An arginine followed by a glutamine and two glycines marks a loop on the target, translation initiation factor IF-1 from Acidobacteriota (the sequence may be a single domain of it). The binder is a nanobody that meets this loop and the strands nearby. All structures and binding effects described here come from computation, and none has been measured.

Target sequence: MMEEAAGLPGTIVELLPRRLFRVALDSRQGGSVVAHMTDSVRRNFVRLIEGDRVLVKLSLYDVTKGRIIGRITE

Starting nanobody: QVQLVESGGALVQPGGSLRLSCAASGFKSGPKYQRWYRQAPGKEREWVAGMHLSGGVKSYEDSVKGRFTISRDDARNTVYLQMNSLKPEDTAVYYCNVLQGKDYWGQGTQVTVSS

Folding the sequences together gives this model.
């Protein structure tokens, strides 16, 4: 399925090697996805830690993987 | 050894309130990412609310926002779901979840909202 929506909200639950992040999406039936920061997020010096709220776009090829496109602040 | 025990489910009238509890045991350093899900008959289980250890940040599914509050008692490794202004559509089995390496699930507690 194409995941060209505005991004799905989730919570970083684990920092992984090679600058990857495990994210629990708000709308998923349990489980998690593995995501990396987009170049735009990295260039803005965003630092992500466990507990941070993020927006994730899922991969078109593998819905267990995605891209972190921004941090959610409230 | 890992155990999640939900309690507090009951039959209530529309507009009523309930507080659910989820006691966690068997986690080496305590649970870190706790969530509530619910499943109505014939439907897929859906996420309701979540709370992570860092900063106590809480998140809610849109339909329960403003009515449900997740909270935690760190000393007891227990998470609560305060449910106010209950509606018939909140009727479901409510499950506690901890995501720590993998998903851990409780057995569920039944909430029924009916006149």
């Amino acid at each position: 399925m194409m995941e060209e929506a505005a991004g799905l909200p989730g919570t970083i639950v684990e920092l992984l090697p090679r600058r990857l992040f495990r994210v629990a999406l708000d709308s998923r039936q349990g489980g998690s996805v593995v995501a990396h920061m987009t170049d735009s997020v990295r260039r803005n010096f965003v630092r992500l830690i466990e507990g941070d709220r993020v927006l994730v776009k899922l991969s078109l090829y593998d819905v267990t993987k995605g891209r972190i496109i921004g941090r959610i602040t409230e | 050894q890992v155990q999640l025990v939900e309690s507090g489910g009951a039959l209530v009238q529309p507009g009523g309130s309930l507080r659910l509890s989820c006691a966690a045991s068997g986690f080496k350093s305590g649970p870190k990412y706790q969530r509530w899900y619910r499943q109505a008959p014939g439907k897929e289980r859906e996420w309701v609310a979540g709370m992570h250890l860092s900063g106590g940040v809480k998140s809610y599914e849109d339909s329960v926002k403003g009515r449900f509050t997740i909270s935690r008692d760190d000393a007891r490794n227990t998470v609560y779901l305060q449910m106010n202004s209950l509606k018939p559509e909140d009727t479901a089995v409510y499950y506690c979840n901890v995501l720590q390496g993998k998903d851990y699930w409780g057995q569920g507690t039944q909430v029924t909202v009916s006149s």

Residues are numbered sequentially along each chain, without an antibody numbering scheme.

## Round 1: position 35

The first replacement is asparagine in place of the binder's Arg35, a CDR1 residue that only grazes the target's Ala24, Gly30 and Gly31. For this variant, binding to the target is predicted to deteriorate.

No reliable bound arrangement emerges. Such light contacts do not explain the loss, although arginine's reach or charge may matter. The starting design remains the running best.

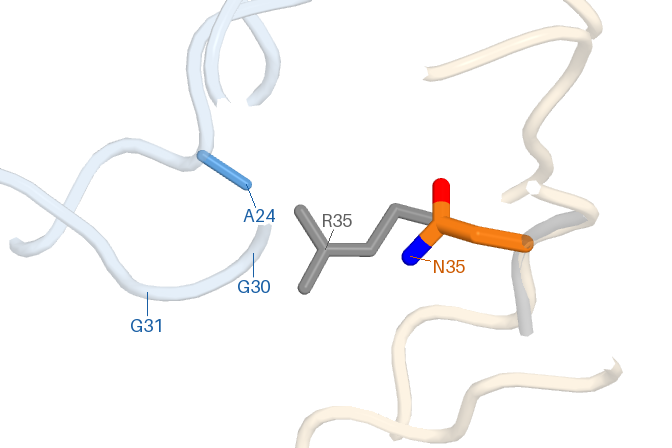
Asparagine in place of Arg35, overlaid on the earlier pose near Ala24, Gly30 and Gly31, with the old side chain gray, the new one orange and target residues blue. Here and below, any dashes link polar atoms that lie close in one sampled model; only those that persist from model to model count as bonds in the text.

## Round 2: positions 52 and 55

CDR2 receives threonine in place of His52 and arginine in place of Gly55. The histidine rests against the target's Gly51, while the glycine makes no lasting contact. The predicted affinity of this variant, set against the running best, comes out ahead.

Thr52 touches the target's Glu50 and hydrogen-bonds to it. Arg55 lies along the target's Ile49 and Glu50, with hydrogen bonds involving its own backbone and that of Glu50. The backbone of the binder's Ser54 also bonds to Glu50, and its Trp105 reaches the target's Gln29. The network around the glutamate plausibly explains the gain, though neither replacement can be credited alone. Both are carried forward.

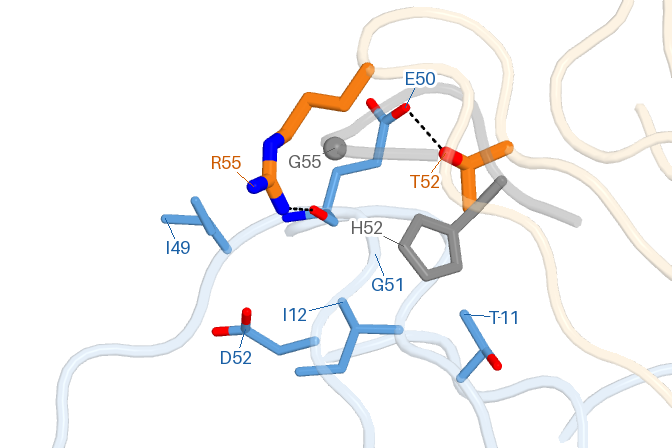
Threonine in place of His52 and arginine in place of Gly55, with the target's Ile49, Glu50 and Gly51.

## Round 3: position 33

Next comes arginine in place of Tyr33, whose ring in CDR1 covers the target's Thr11, Val13 and Ala24. This leaves the modelled hold of the binder on the target far looser than in the running best.

The variant finds no dependable pose. These small, largely nonpolar strand residues probably suit a flat ring much better than a flexible, charged chain. Tyr33 stays.

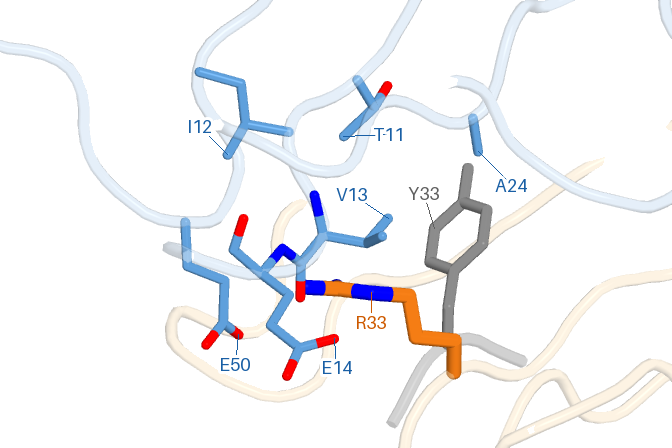
Arginine in place of Tyr33, overlaid on the earlier pose near the target's Thr11, Val13 and Ala24.

## Round 4: positions 33 and 35

This round pairs proline in place of Tyr33 with lysine in place of Arg35. The tyrosine covers the target's Thr11, Val13 and Ala24, and the arginine now leans on its Gly30. The variant is predicted to show much weaker binding than the running best.

The complex cannot be placed with confidence. Proline removes the aromatic ring and constrains the backbone, while lysine keeps the charge but has fewer hydrogen-bond donors. Either could be responsible, and neither is kept.

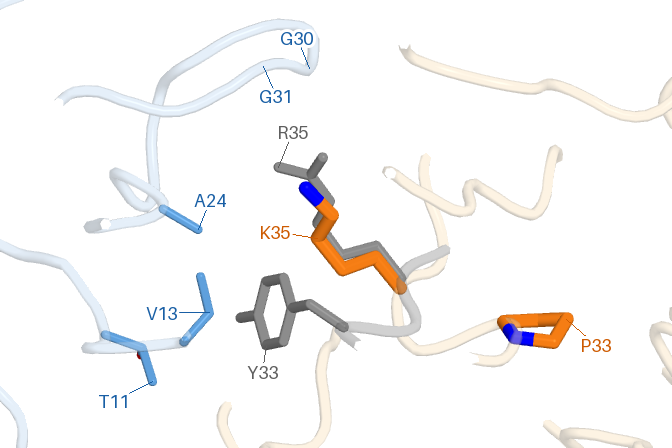
Proline in place of Tyr33 and lysine in place of Arg35, overlaid on the earlier pose near the target's Val13, Ala24 and Gly30.

## Round 5: position 35

The binder takes tyrosine in place of Arg35, which sits against the target's Gly30. For this variant, binding is expected to deteriorate sharply.

No trustworthy pose results. With both a small amide and a large ring faring poorly, the position seems to need more than bulk or polarity, perhaps arginine's long reach and charged tip. Arg35 is retained.

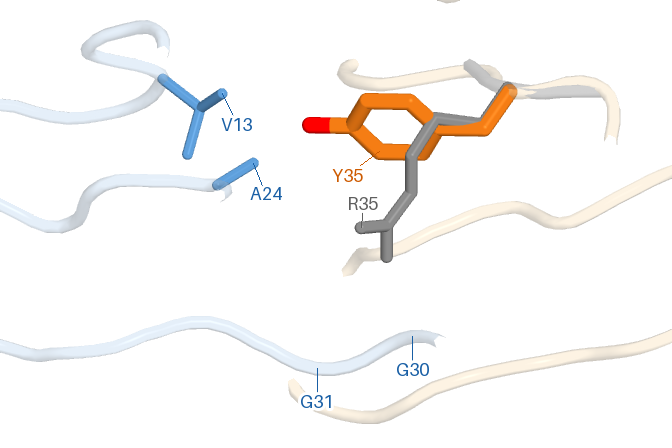
Tyrosine in place of Arg35, overlaid on the earlier pose near the target's Ala24, Gly30 and Gly31.

## Round 6: position 101

In CDR3, aspartate goes in place of Gly101, which has no persistent contact with the target. The computed affinity comes out ahead of the running best.

Asp101 makes no persistent contact either, so the interface offers no explanation. Replacing a flexible glycine might steady the loop, but that is conjecture. Asp101 joins the running best.

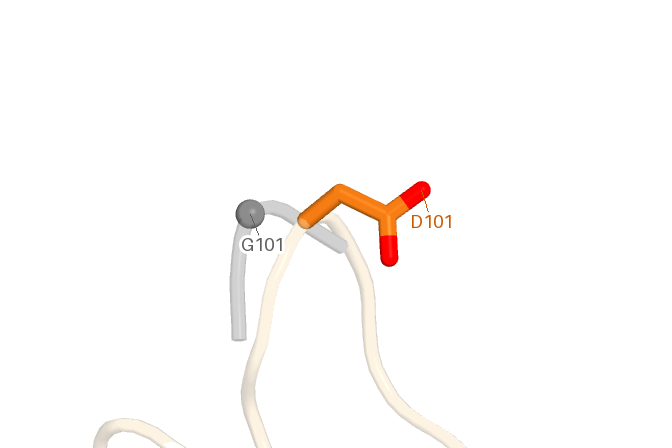
Aspartate in place of Gly101, with no target residue close enough to be drawn.

## Round 7: position 34

The replacement is methionine in place of Gln34, a CDR1 residue that does not regularly touch the target. It leaves the predicted hold of the binder about as it was.

Methionine also stays clear of the target, which probably explains the indifference. The running best keeps Gln34.

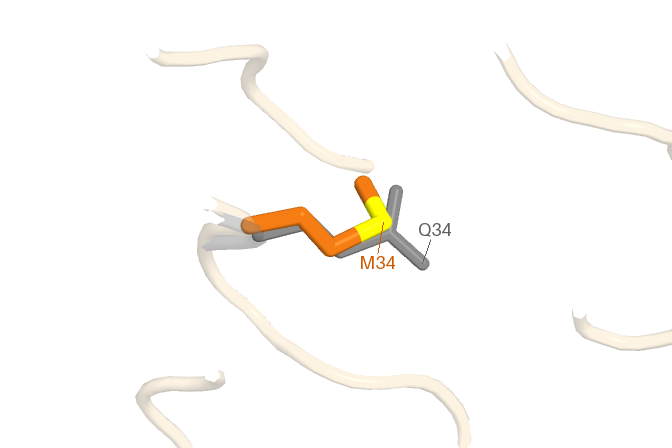
Methionine in place of Gln34, with no target residue near enough to appear.

## Round 8: positions 33 and 103

Here the binder has tryptophan in place of Tyr33 and asparagine in place of Asp103. Tyr33 hydrogen-bonds to the target's Thr11 and covers Thr11, Val13 and Ala24. Asp103, in CDR3, touches the target's Gly30 and bonds to the backbone of Gly31. The variant is expected to show binding on par with the running best.

Trp33 keeps the target's Val13 and reaches Arg22, but gives up Thr11 and Ala24. Asn103 bonds to the backbone of the target's Arg28 and Gly30. The binder's Tyr37 shifts from the target's Ser27 to Asp26, its Arg45 nears the like-charged Arg28, and its Arg35 and Glu44 lose contact with Gly30 and Arg28, respectively. Gains and losses may cancel, and the pair is not adopted.

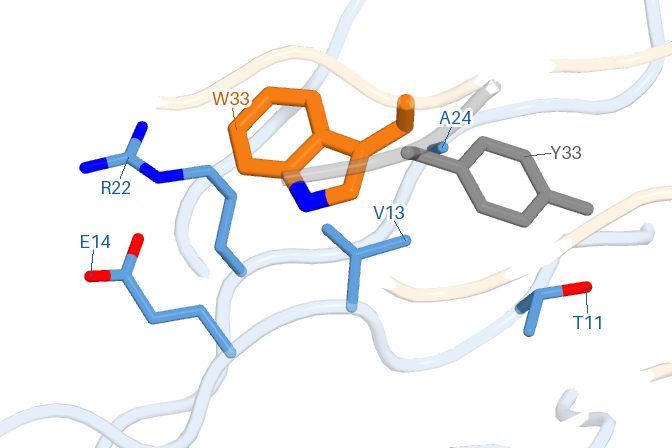
Tryptophan in place of Tyr33, with the target's Thr11, Val13, Arg22 and Ala24.

## Round 9: positions 55 and 59

This variant carries serine in place of Arg55 and leucine in place of Ser59. Arg55 lies along the target's Ile49 and Glu50 and bonds to the latter, while Ser59 just brushes its Thr11 and Arg53. For this pair, predicted binding deteriorates.

Leu59 settles against the target's Thr11 and Arg53, and the binder's Leu99 gains contact with Ala24. Ser55, however, keeps only its backbone bond to Glu50, and Thr52 loses its bond to that glutamate. The thinner network may outweigh the new packing, though the two effects cannot be separated. Both replacements are dropped.

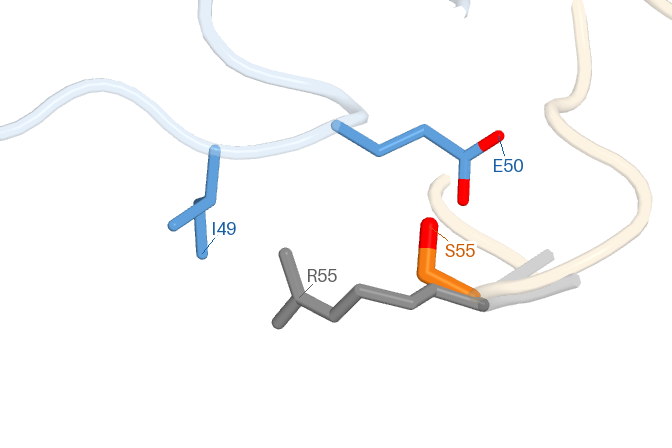
Serine in place of Arg55, beside the target's Ile49 and Glu50.

## Round 10: position 103

The sole replacement is asparagine in place of Asp103, which touches the target's Gly30 and bonds to the backbone of Gly31. The modelled affinity, set against the running best, comes out ahead.

Asn103 stays against Gly30 and now bonds to its backbone, as does the binder's Arg35. The binder's Tyr37 gains packing and a backbone-directed bond with the target's Asp26. Unlike a carboxylate, an amide can donate hydrogen bonds to backbone carbonyls, which probably suits this exposed glycine stretch. The result also suggests that Trp33 offset a benefit in round 8. Asn103 is carried forward.

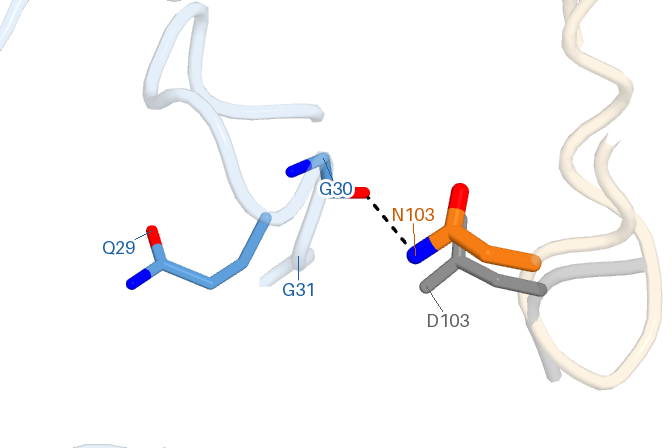
Asparagine in place of Asp103, with the target's Gln29, Gly30 and Gly31.

## Round 11: position 33

The binder now takes leucine in place of Tyr33, which bonds to the target's Thr11 and covers Thr11, Val13 and Ala24. This leaves the predicted hold looser than in the running best.

Leu33 still touches Thr11 and Val13, but lacks the hydrogen bond and misses Ala24, as does the binder's Leu99. At the target's Glu50, Ser54 gains a bond while Arg55 loses one. Hydrophobicity alone seems insufficient at position 33, where tyrosine offers both a broad ring and a hydroxyl. Tyr33 remains.

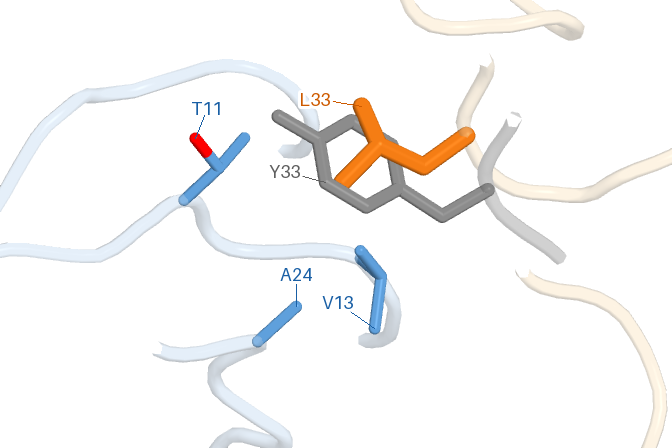
Leucine in place of Tyr33, with the target's Thr11, Val13 and Ala24.

## Round 12: position 57

CDR2 receives glutamate in place of Val57, which rests on the target's Gly51. The variant is expected to show weaker binding than the running best.

Glu57 still touches Gly51, but the binder's Arg55 comes away from the target's Ile49. A negative charge is probably unwelcome so near the target's Glu50. Val57 stays.

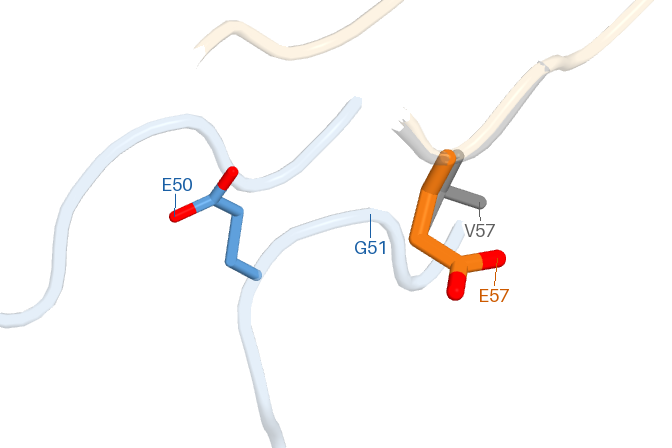
Glutamate in place of Val57, near the target's Glu50 and Gly51.

## Round 13: position 103

The replacement is glutamate in place of Asn103, which touches the target's Gly30 and bonds to its backbone. For this variant, computed binding deteriorates greatly.

Glu103 preserves both contacts, but the binder's framework suffers. Tyr37 loses its packing with the target's Asp26 and its bond to Ser27, and Glu44 no longer lies against Arg28. Since aspartate was workable here, extra length combined with charge may be what unsettles the loop. Asn103 is kept.

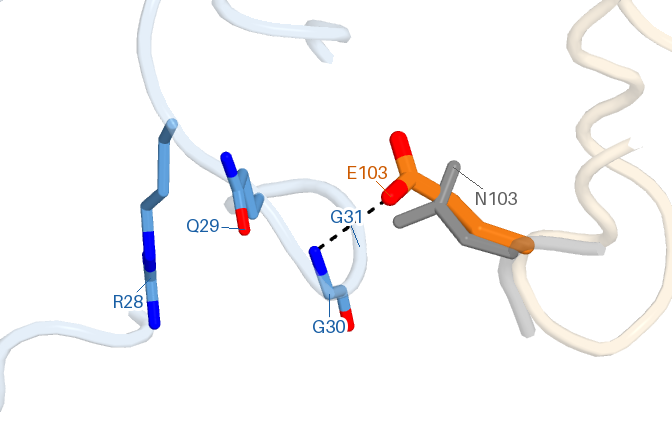
Glutamate in place of Asn103, with the target's loop from Arg28 to Gly31.

## Round 14: positions 57 and 103

This round combines phenylalanine in place of Val57 with arginine in place of Asn103. The valine meets the target's Gly51, and the asparagine touches and bonds to its Gly30. The computed affinity comes out far behind the running best.

Phe57 spreads over the target's Ile49, Glu50 and Gly51, while Arg103 spans Gln29 to Gly31 and bonds to the Gln29 backbone. Yet the binder's Arg55 loses Ile49 and its bond to the Glu50 backbone, and its Arg45 loses a bond to the Arg28 backbone. The larger side chains may displace useful neighbours, though the blame cannot be divided. Neither is retained.

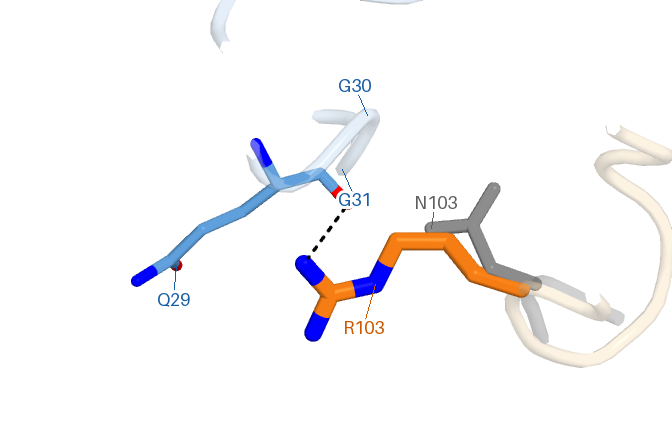
Arginine in place of Asn103, with the target's Gln29, Gly30 and Gly31.

## Round 15: positions 54 and 99

The replacements are lysine in place of Ser54, whose backbone bonds to the target's Glu50, and serine in place of Leu99, which reaches from CDR3 to the target's Ala24. Together they leave the modelled hold looser than in the running best.

Lys54 keeps the backbone bond, while Ser99 only skims Ala24 and Gly30. The binder's Pro31 gains contact with the target's Glu14, but its Lys32 loses a salt bridge there and its Arg45 loses the bond to the target's Arg28. Reduced nonpolar cover is a plausible cause, although lysine may contribute. The running best is unchanged.

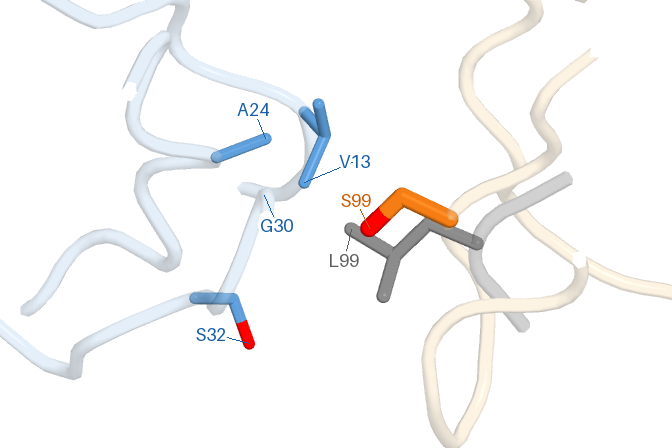
Serine in place of Leu99, near the target's Val13, Ala24, Gly30 and Ser32.

## Round 16: position 52

The binder takes asparagine in place of Thr52, which touches and hydrogen-bonds to the target's Glu50. The variant is predicted to show much weaker binding than the running best.

No convincing pose is found. Asparagine can also donate hydrogen bonds, so threonine's particular shape and hydroxyl placement may matter. Size alone is an unlikely cause, since the starting design accommodates histidine. Thr52 stays.

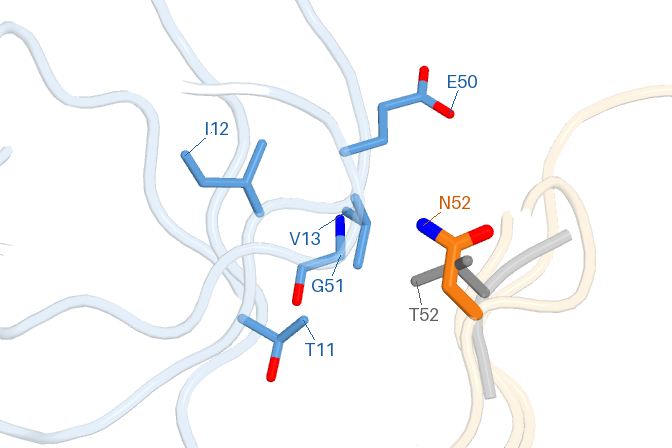
Asparagine in place of Thr52, overlaid on the earlier pose near the target's Glu50 and Gly51.

## What the target wants

The overall best is the round 10 design, which differs from the start by Thr52, Arg55, Asp101 and Asn103. Its predicted binding is far better than the starting design's, and its modelled interface is moderately confident.

Final nanobody: QVQLVESGGALVQPGGSLRLSCAASGFKSGPKYQRWYRQAPGKEREWVAGMTLSRGVKSYEDSVKGRFTISRDDARNTVYLQMNSLKPEDTAVYYCNVLQDKNYWGQGTQVTVSS

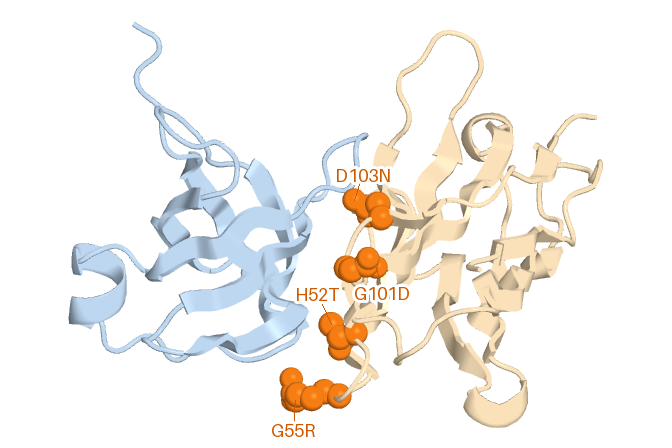
The whole final complex, with the target pale blue, the binder pale orange and side chains that differ from the start as orange spheres.

Over the target's Thr11, Val13 and Ala24, the predictions favor tyrosine at binder position 33, with its ring and hydroxyl, supported by a nonpolar Leu99 and by Lys32 pairing with the target's Glu14. Around the target's Ile49, Glu50 and Gly51, they favor the combination of Thr52's hydroxyl and Arg55's long side chain, with a compact, uncharged Val57 alongside.

The target's loop from Asp26 to Gly31 is held largely through its backbone. Here the predictions favor arginine at binder position 35 and a short, neutral amide at 103, together with the framework's Tyr37, Arg45, Trp47 and Glu44, which forms a salt bridge with the target's Arg28. They also favor Asp101, for reasons the contacts do not reveal.

The predictions argue against replacing Tyr33 or Arg35, asparagine at 52, an acid at 57 and long charged side chains at 103. They also caution against bulk that makes new contacts while the bonds around the target's Glu50 and Arg28 are lost.